Biochemist: The target is a DUF2190 family protein from Roseomonas: MQNFVQVGEQLRFTAPRDLASGEGVIVGAYFLVSTTAVKSGQQGIGRRVGVVRQPKATGALTEMQKVYWDDTNKVVTGTATGNRLIGASTKAQASADATVEVCLSGQPV

The starting binder is a nanobody, numbered sequentially along its chain: QVQLQESGGGLVQAGGSLRLSCAVSGITVKNYYMYWYRQAPGKQRELVAIIYTSGGTHYADSAKGRFTISRDNTKNTVYLQMDNLKPEDTAVYYCNARRGDDQYWGQGTQVTVSS

A model of the two together, with the target as the first chain:
Amino acid sequence: MQNFVQVGEQLRFTAPRDLASGEGVIVGAYFLVSTTAVKSGQQGIGRRVGVVRQPKATGALTEMQKVYWDDTNKVVTGTATGNRLIGASTKAQASADATVEVCLSGQPV
Amino acid sequence: QVQLQESGGGLVQAGGSLRLSCAVSGITVKNYYMYWYRQAPGKQRELVAIIYTSGGTHYADSAKGRFTISRDNTKNTVYLQMDNLKPEDTAVYYCNARRGDDQYWGQGTQVTVSS
Repeated sequence: MQNFVQVGEQLRFTAPRDLASGEGVIVGAYFLVSTTAVKSGQQGIGRRVGVVRQPKATGALTEMQKVYWDDTNKVVTGTATGNRLIGASTKAQASADATVEVCLSGQPV
Repeated sequence: QVQLQESGGGLVQAGGSLRLSCAVSGITVKNYYMYWYRQAPGKQRELVAIIYTSGGTHYADSAKGRFTISRDNTKNTVYLQMDNLKPEDTAVYYCNARRGDDQYWGQGTQVTVSS
């Protein structure tokens, strides 16, 4: 196979803002989780797939429930309207839990 | 080094008010998700309030309408205004900062609400 480039679980990207290591970000059609701290305009490496812990909006989640990224508040929510589907919660989460474990779908959002 | 220092706790009668402060050094609070948690004896630590990097806020059901989280970026400090306090609000209150992989905790401040 001569047209294979890389596995694609992680992607190189231009940071649209300053990012901490482990911070989630929308880059074009993807939700990525930066593997390092990176300054706006610089090249980073982001995870497209995998189970990641991210900040959560209030609201209970059930096991394997669809979850969405609220790009205004930079949090994961169970509310679909106005937000982008990024995967599913890997376990039930209480309404006031600060974070959620998300299995990323890795699909364009 | 990062330090979160809570203050403002104490003994207060039911119906009273307290304002907790979390003075932060080593990081800039506006760049972090800032949380207040509390833990009563024999209970699990529970979330009380969040202020997001956007400035948006959220509250646990037990805190809605009575507690207000805020921040002062010039003093690098986060506050929890607690009004109409009830005995069930008795707990150690903790400040927590998160961004990506970074997480920092304060040492806590005791709040005791007598009936």

Where do they meet?

Structural biologist: At a patch of target strands and loops. The binder's Y33, in CDR1, lies against target P55, K74 and V75. In CDR2, Y52 and S54 meet target N73, and H58 touches T58. In CDR3, R99 pairs with target E23, and D101 hydrogen-bonds to S21. Binder Y35 and L47 reach target A98 and A96. All structures and outcomes here are computed, not measured.

Biochemist: Call the best design at any point the template. How is binding affected by Y35R, Y52H and S54D?

Structural biologist: Very negatively, by prediction. No reliable binding arrangement emerges. The mutations put charges beside target A98 and N73 and shrink the ring against V75, and any of these could be responsible.

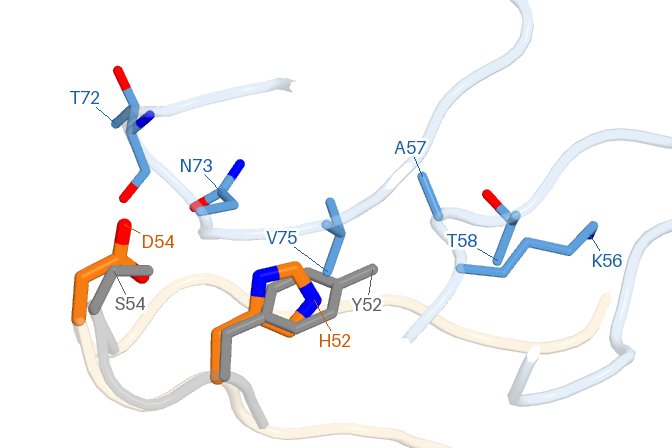
Y52H and S54D laid onto the template's pose near target N73 and V75, with old side chains gray, new ones orange and target residues blue. Dashes in these pictures mark polar contacts in a single prediction; the text goes by what most predictions agree on, which may be fewer bonds.

Biochemist: How does the N31D, Y33N mutant compare with the template?

Structural biologist: It is predicted to bind about as well, so the template stays. Binder position 31 makes no lasting contact either way. N33 gives up the ring's contacts but hydrogen-bonds to the target's N73 backbone, which may compensate.

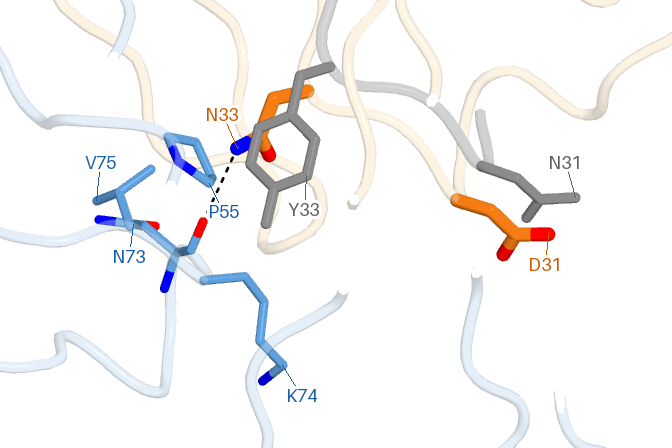
Y33N and N31D, with target P55, N73, K74 and V75.

Biochemist: After G56R, H58N and D101L, how well does it bind?

Structural biologist: Probably less well, the model says. Binder R56 leans on target N73, and N58 still touches T58. L101 keeps the backbone hydrogen bond to target S21, but leucine cannot make the side-chain one. That is a possible cost, though it isn't isolated.

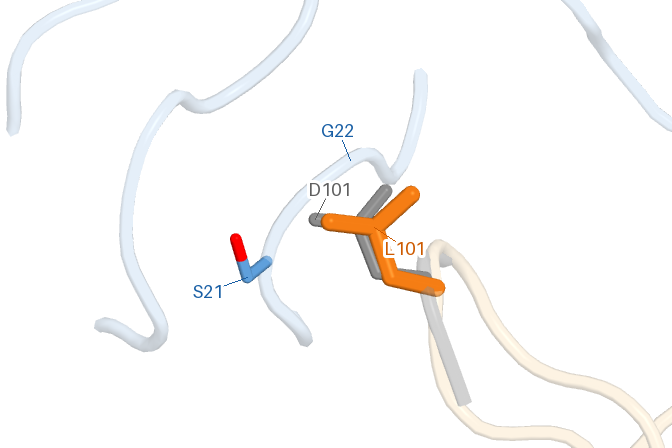
D101L beside target S21 and G22.

Biochemist: Gain, loss or no change from Y33F, G56N and D101L?

Structural biologist: No real predicted change, and we keep the template. F33 retains the ring contacts but, lacking a hydroxyl, loses the hydrogen bond to the target's K74 backbone. L101 again drops a bond to S21, while N56 adds one to target N73. Gains and losses may cancel.

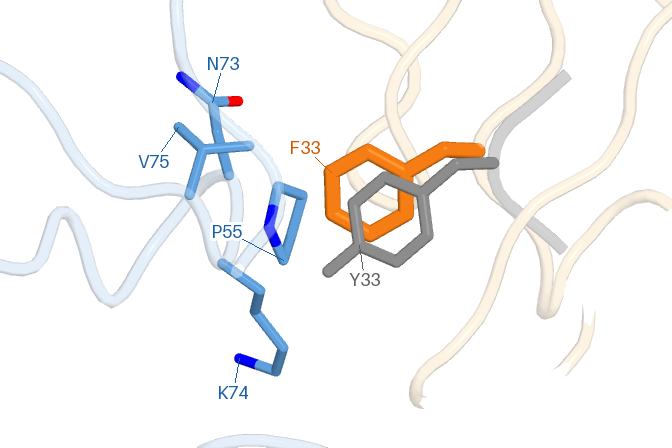
Y33F among target P55, N73, K74 and V75.

Biochemist: Would you class R99W with D101Y as affinity-enhancing, affinity-reducing or neutral?

Structural biologist: Strongly affinity-reducing in the prediction, with no dependable placement. Binder R99 makes a salt bridge to target E23 and a hydrogen bond to the D18 backbone. Tryptophan cannot supply that charge, and two aromatics may crowd this polar edge.

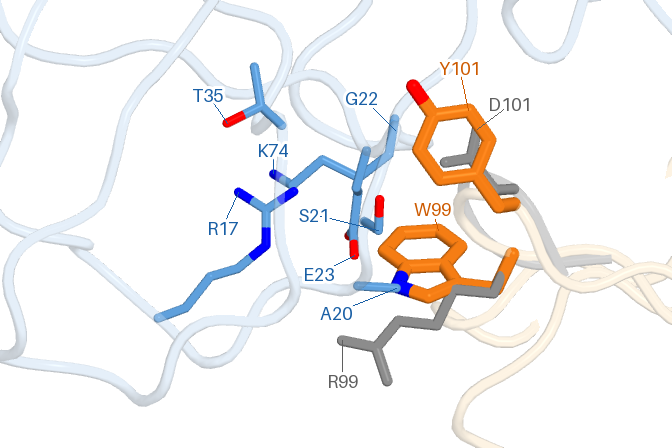
R99W and D101Y laid onto the template's pose near target A20, S21 and E23.

Biochemist: If we swap in Y52L and S54P, does the binder hold on any differently?

Structural biologist: Yes, it is predicted to lose much of its hold, and its position becomes uncertain. Leucine replaces the flat ring against target N73 and V75. Proline removes the hydroxyl suited to bonding with N73, and may also distort CDR2.

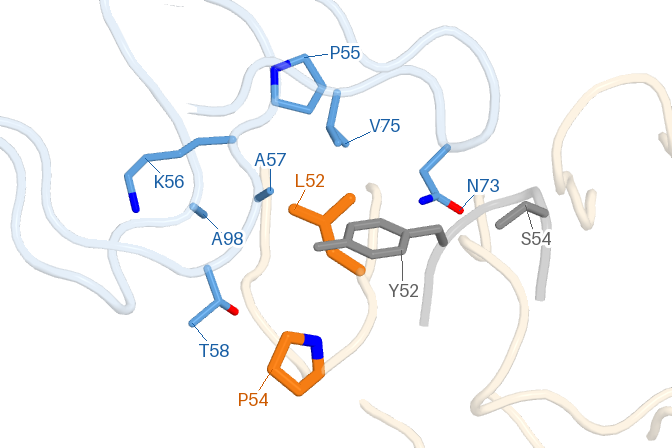
Y52L and S54P near target N73 and V75.

Biochemist: What do Y33V, Y52D and S54Y do to binding?

Structural biologist: They are predicted to hurt it badly, leaving no convincing complex. Both rings that touch target V75 disappear, and a bulky one replaces the serine beside N73. The likely result is a poor match in shape.

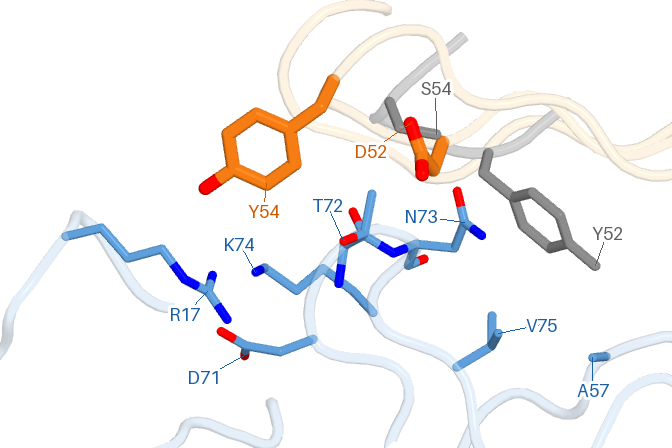
S54Y and Y52D near target T72, N73 and V75.

Biochemist: Describe how the S54L, R98F mutant binds, relative to the template.

Structural biologist: Far more weakly, by prediction, and without a settled orientation. Leucine cannot reproduce the binder serine's hydrogen bond to target N73. Binder R98 only grazes target T99, so its contacts say little about what phenylalanine does.

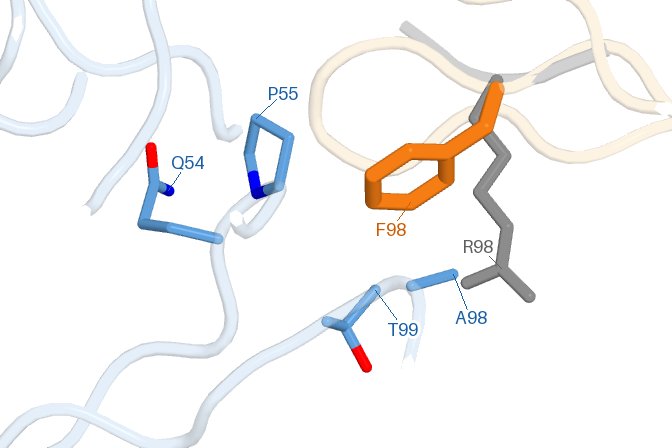
R98F near target P55, A98 and T99.

Biochemist: How well does it bind after S54N and G100R?

Structural biologist: Probably much less well, as the model cannot place it reliably. Asparagine is polar but larger than serine. Binder G100 skims the target from A20 to E23, where there may be no room for an arginine.

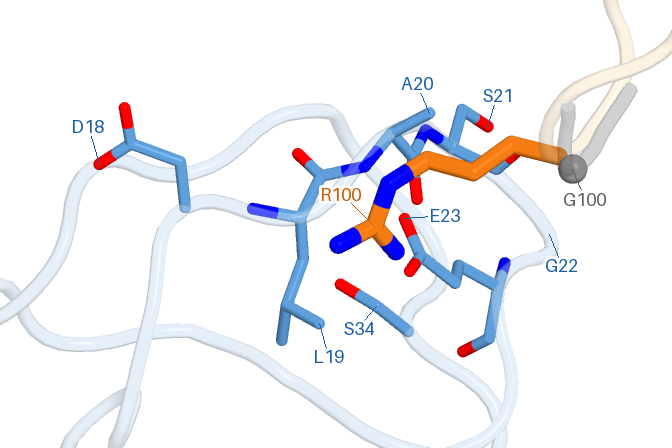
G100R laid onto the template's pose beside target A20, S21, G22 and E23.

Biochemist: Y33H, R98K and R99W: gain, loss or no change?

Structural biologist: A large predicted loss, with no trustworthy arrangement. Histidine keeps a ring at binder position 33, and lysine keeps the charge at 98. Tryptophan again removes the salt bridge to target E23, making it my main suspect.

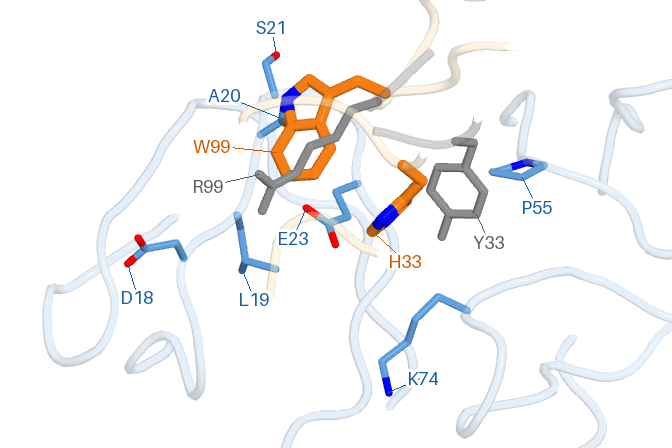
R99W and Y33H, with target D18, E23, P55 and K74.

Biochemist: How would you classify Y33W with G100Q?

Structural biologist: As sharply affinity-reducing, by prediction; no clear binding mode survives. Tryptophan may be too large for the spot by target P55 and V75, or glutamine may crowd the stretch around G22.

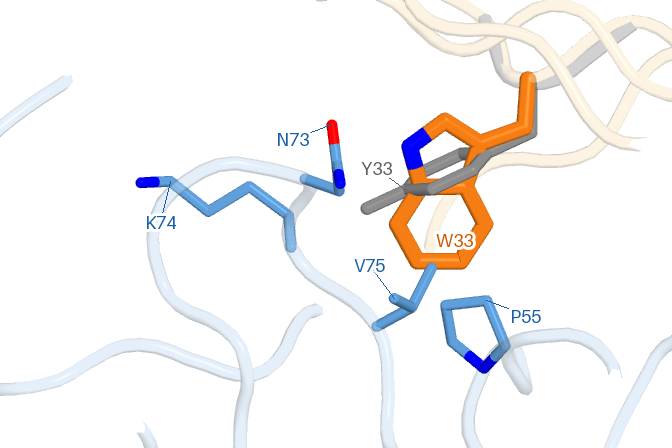
Y33W laid onto the template's pose near target P55, K74 and V75.

Biochemist: Does the grip change with R99T, G100D and D101S?

Structural biologist: Yes, the modelled grip is far weaker, and the fit is unresolved. The positive partner for target E23 goes, and an aspartate arrives near that glutamate. Attraction plausibly turns into repulsion.

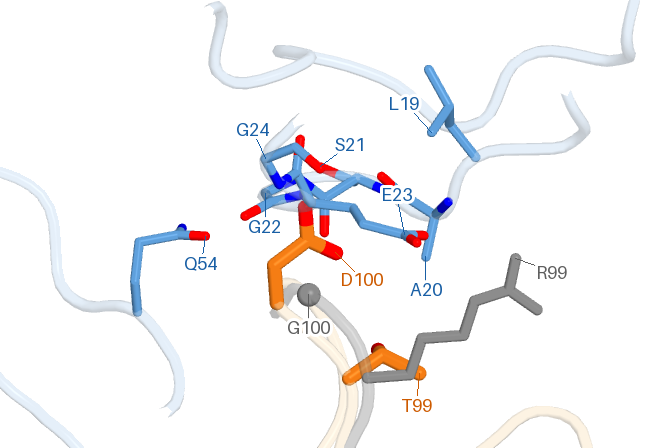
R99T and G100D laid onto the template's pose near target S21, G22 and E23.

Biochemist: How is binding affected by Y33H and D102Y?

Structural biologist: Positively, in the prediction, and this becomes the template. H33 preserves the contacts with target P55, K74 and V75, including the backbone hydrogen bond, while Y102 brushes S21. Binder S54 now reaches target T72, and R98 replaces Y35 against A98. Those shifts also appear in the neutral N31D, Y33N mutant, so the contacts don't fully explain the gain.

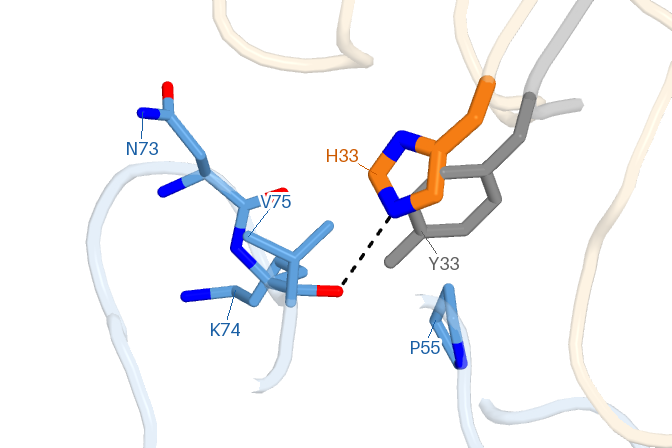
Y33H against target P55, K74 and V75.

Biochemist: How does R98K with D101R compare with this template?

Structural biologist: It is predicted to bind far more weakly. K98 touches target A98 and T99. R101 keeps the backbone bond to target S21 but loses the side-chain one. Leucine loses that too at much less cost, so arginine's length or charge, or the lysine, may contribute.

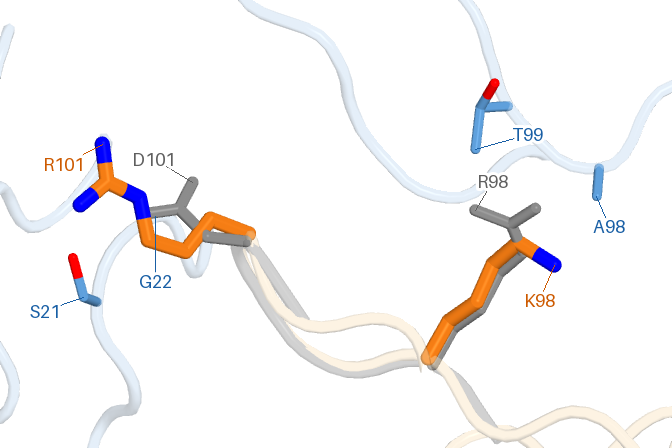
D101R and R98K, with target S21, G22, A98 and T99.

Biochemist: And after R98M and R99H, how well does it bind?

Structural biologist: Probably less well, according to the model. M98 spreads across target P55, A98 and T99. H99 hydrogen-bonds to target E23, but the salt bridge and the bond to the D18 backbone are gone. The extra contact apparently doesn't repay that.

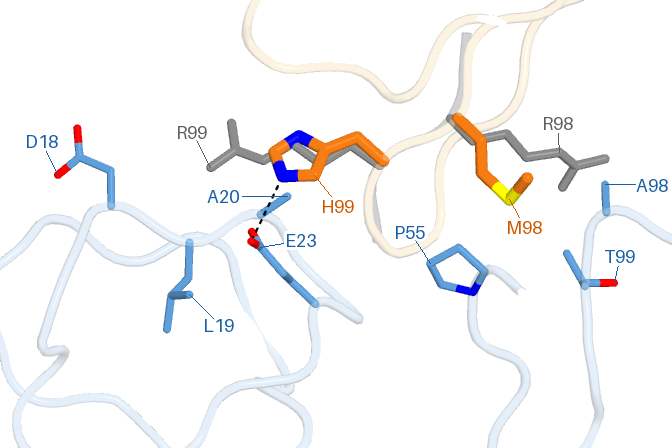
R99H and R98M, with target D18, E23, P55 and T99.

Biochemist: Gain, loss or no change from H58A and Q103E?

Structural biologist: A predicted gain, and both mutations carry forward. In the template, binder H58 touches and hydrogen-bonds to target T58, whereas alanine hardly reaches it. Position 103, in CDR3, has no lasting contact before or after. The contacts don't account for this result, but they suggest the histidine is dispensable.

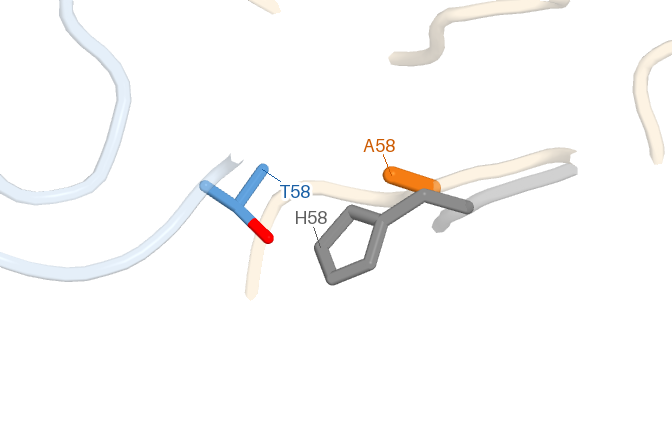
H58A opposite target T58.

Biochemist: Is the G56N, D101N, Y102G mutant affinity-enhancing, affinity-reducing or neutral?

Structural biologist: Affinity-enhancing, by prediction, so it is our new template. Where glycine scarcely met target N73, N56 rests against it and makes a hydrogen bond. N101 keeps both bonds to target S21 while shedding a negative charge, which may suit the vicinity of E23. G102 gives up the tyrosine's contact with target A20. The added bond plausibly helps, but no mutation can take sole credit.

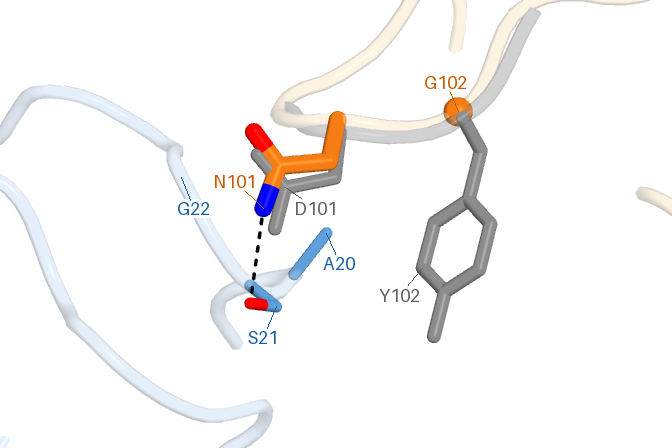
D101N and Y102G beside target A20, S21 and G22.

Biochemist: If we swap in H33S and S54Y, does it hold on any differently?

Structural biologist: Yes, its predicted hold is far weaker. S33 loses all steady contact with target P55, K74 and V75. Y54 touches K74 but abandons T72 and the hydrogen bond to N73. Two neighboring anchors go at once.

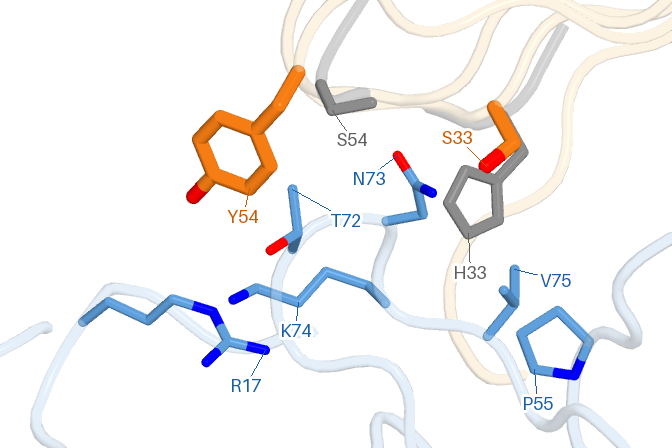
S54Y and H33S, with target P55, T72, N73, K74 and V75.

Biochemist: Which design is best overall?

Structural biologist: The template carrying Y33H, G56N, H58A, D101N, D102G and Q103E relative to the start. It is predicted to bind far better than the starting nanobody, with a confidently modelled interface: QVQLQESGGGLVQAGGSLRLSCAVSGITVKNYHMYWYRQAPGKQRELVAIIYTSGNTAYADSAKGRFTISRDNTKNTVYLQMDNLKPEDTAVYYCNARRGNGEYWGQGTQVTVSS

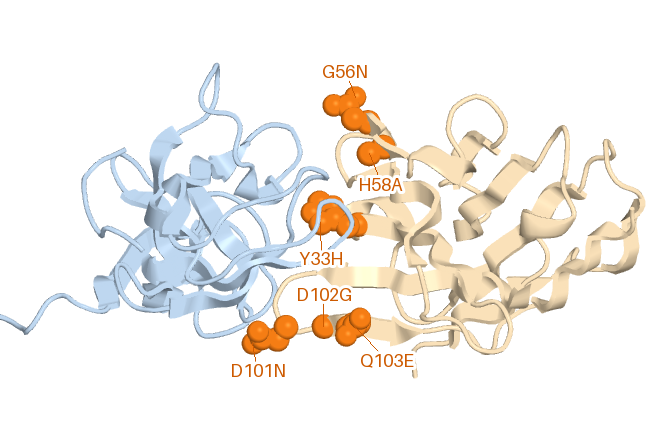
The final complex, with the target pale blue, the binder pale orange and side chains that differ from the start as orange spheres.

Biochemist: So what does this target want from a binder?

Structural biologist: Around target P55, K74 and V75, the predictions favor a modest ring at binder position 33, such as a histidine that also bonds to the K74 backbone, though asparagine is tolerated. Around target N73, they favor tyrosine at 52, a small serine at 54 and a hydrogen-bonding asparagine at 56. Along target D18 to E23, they favor arginine at 99 for the salt bridge, despite nearby R17, then glycine at 100 and a short polar side chain at 101 for S21. Binder L47 and R98 complete the interface at target A96 and T99.

Biochemist: And what should be avoided?

Structural biologist: Every mutant replacing binder Y52, S54, R98, R99 or G100 fares worse, although each carries other mutations too, so individual blame is uncertain. The predictions favor leaving those alone, keeping bulk out of 54, 100 and 101, and preserving the positive charge that faces target E23.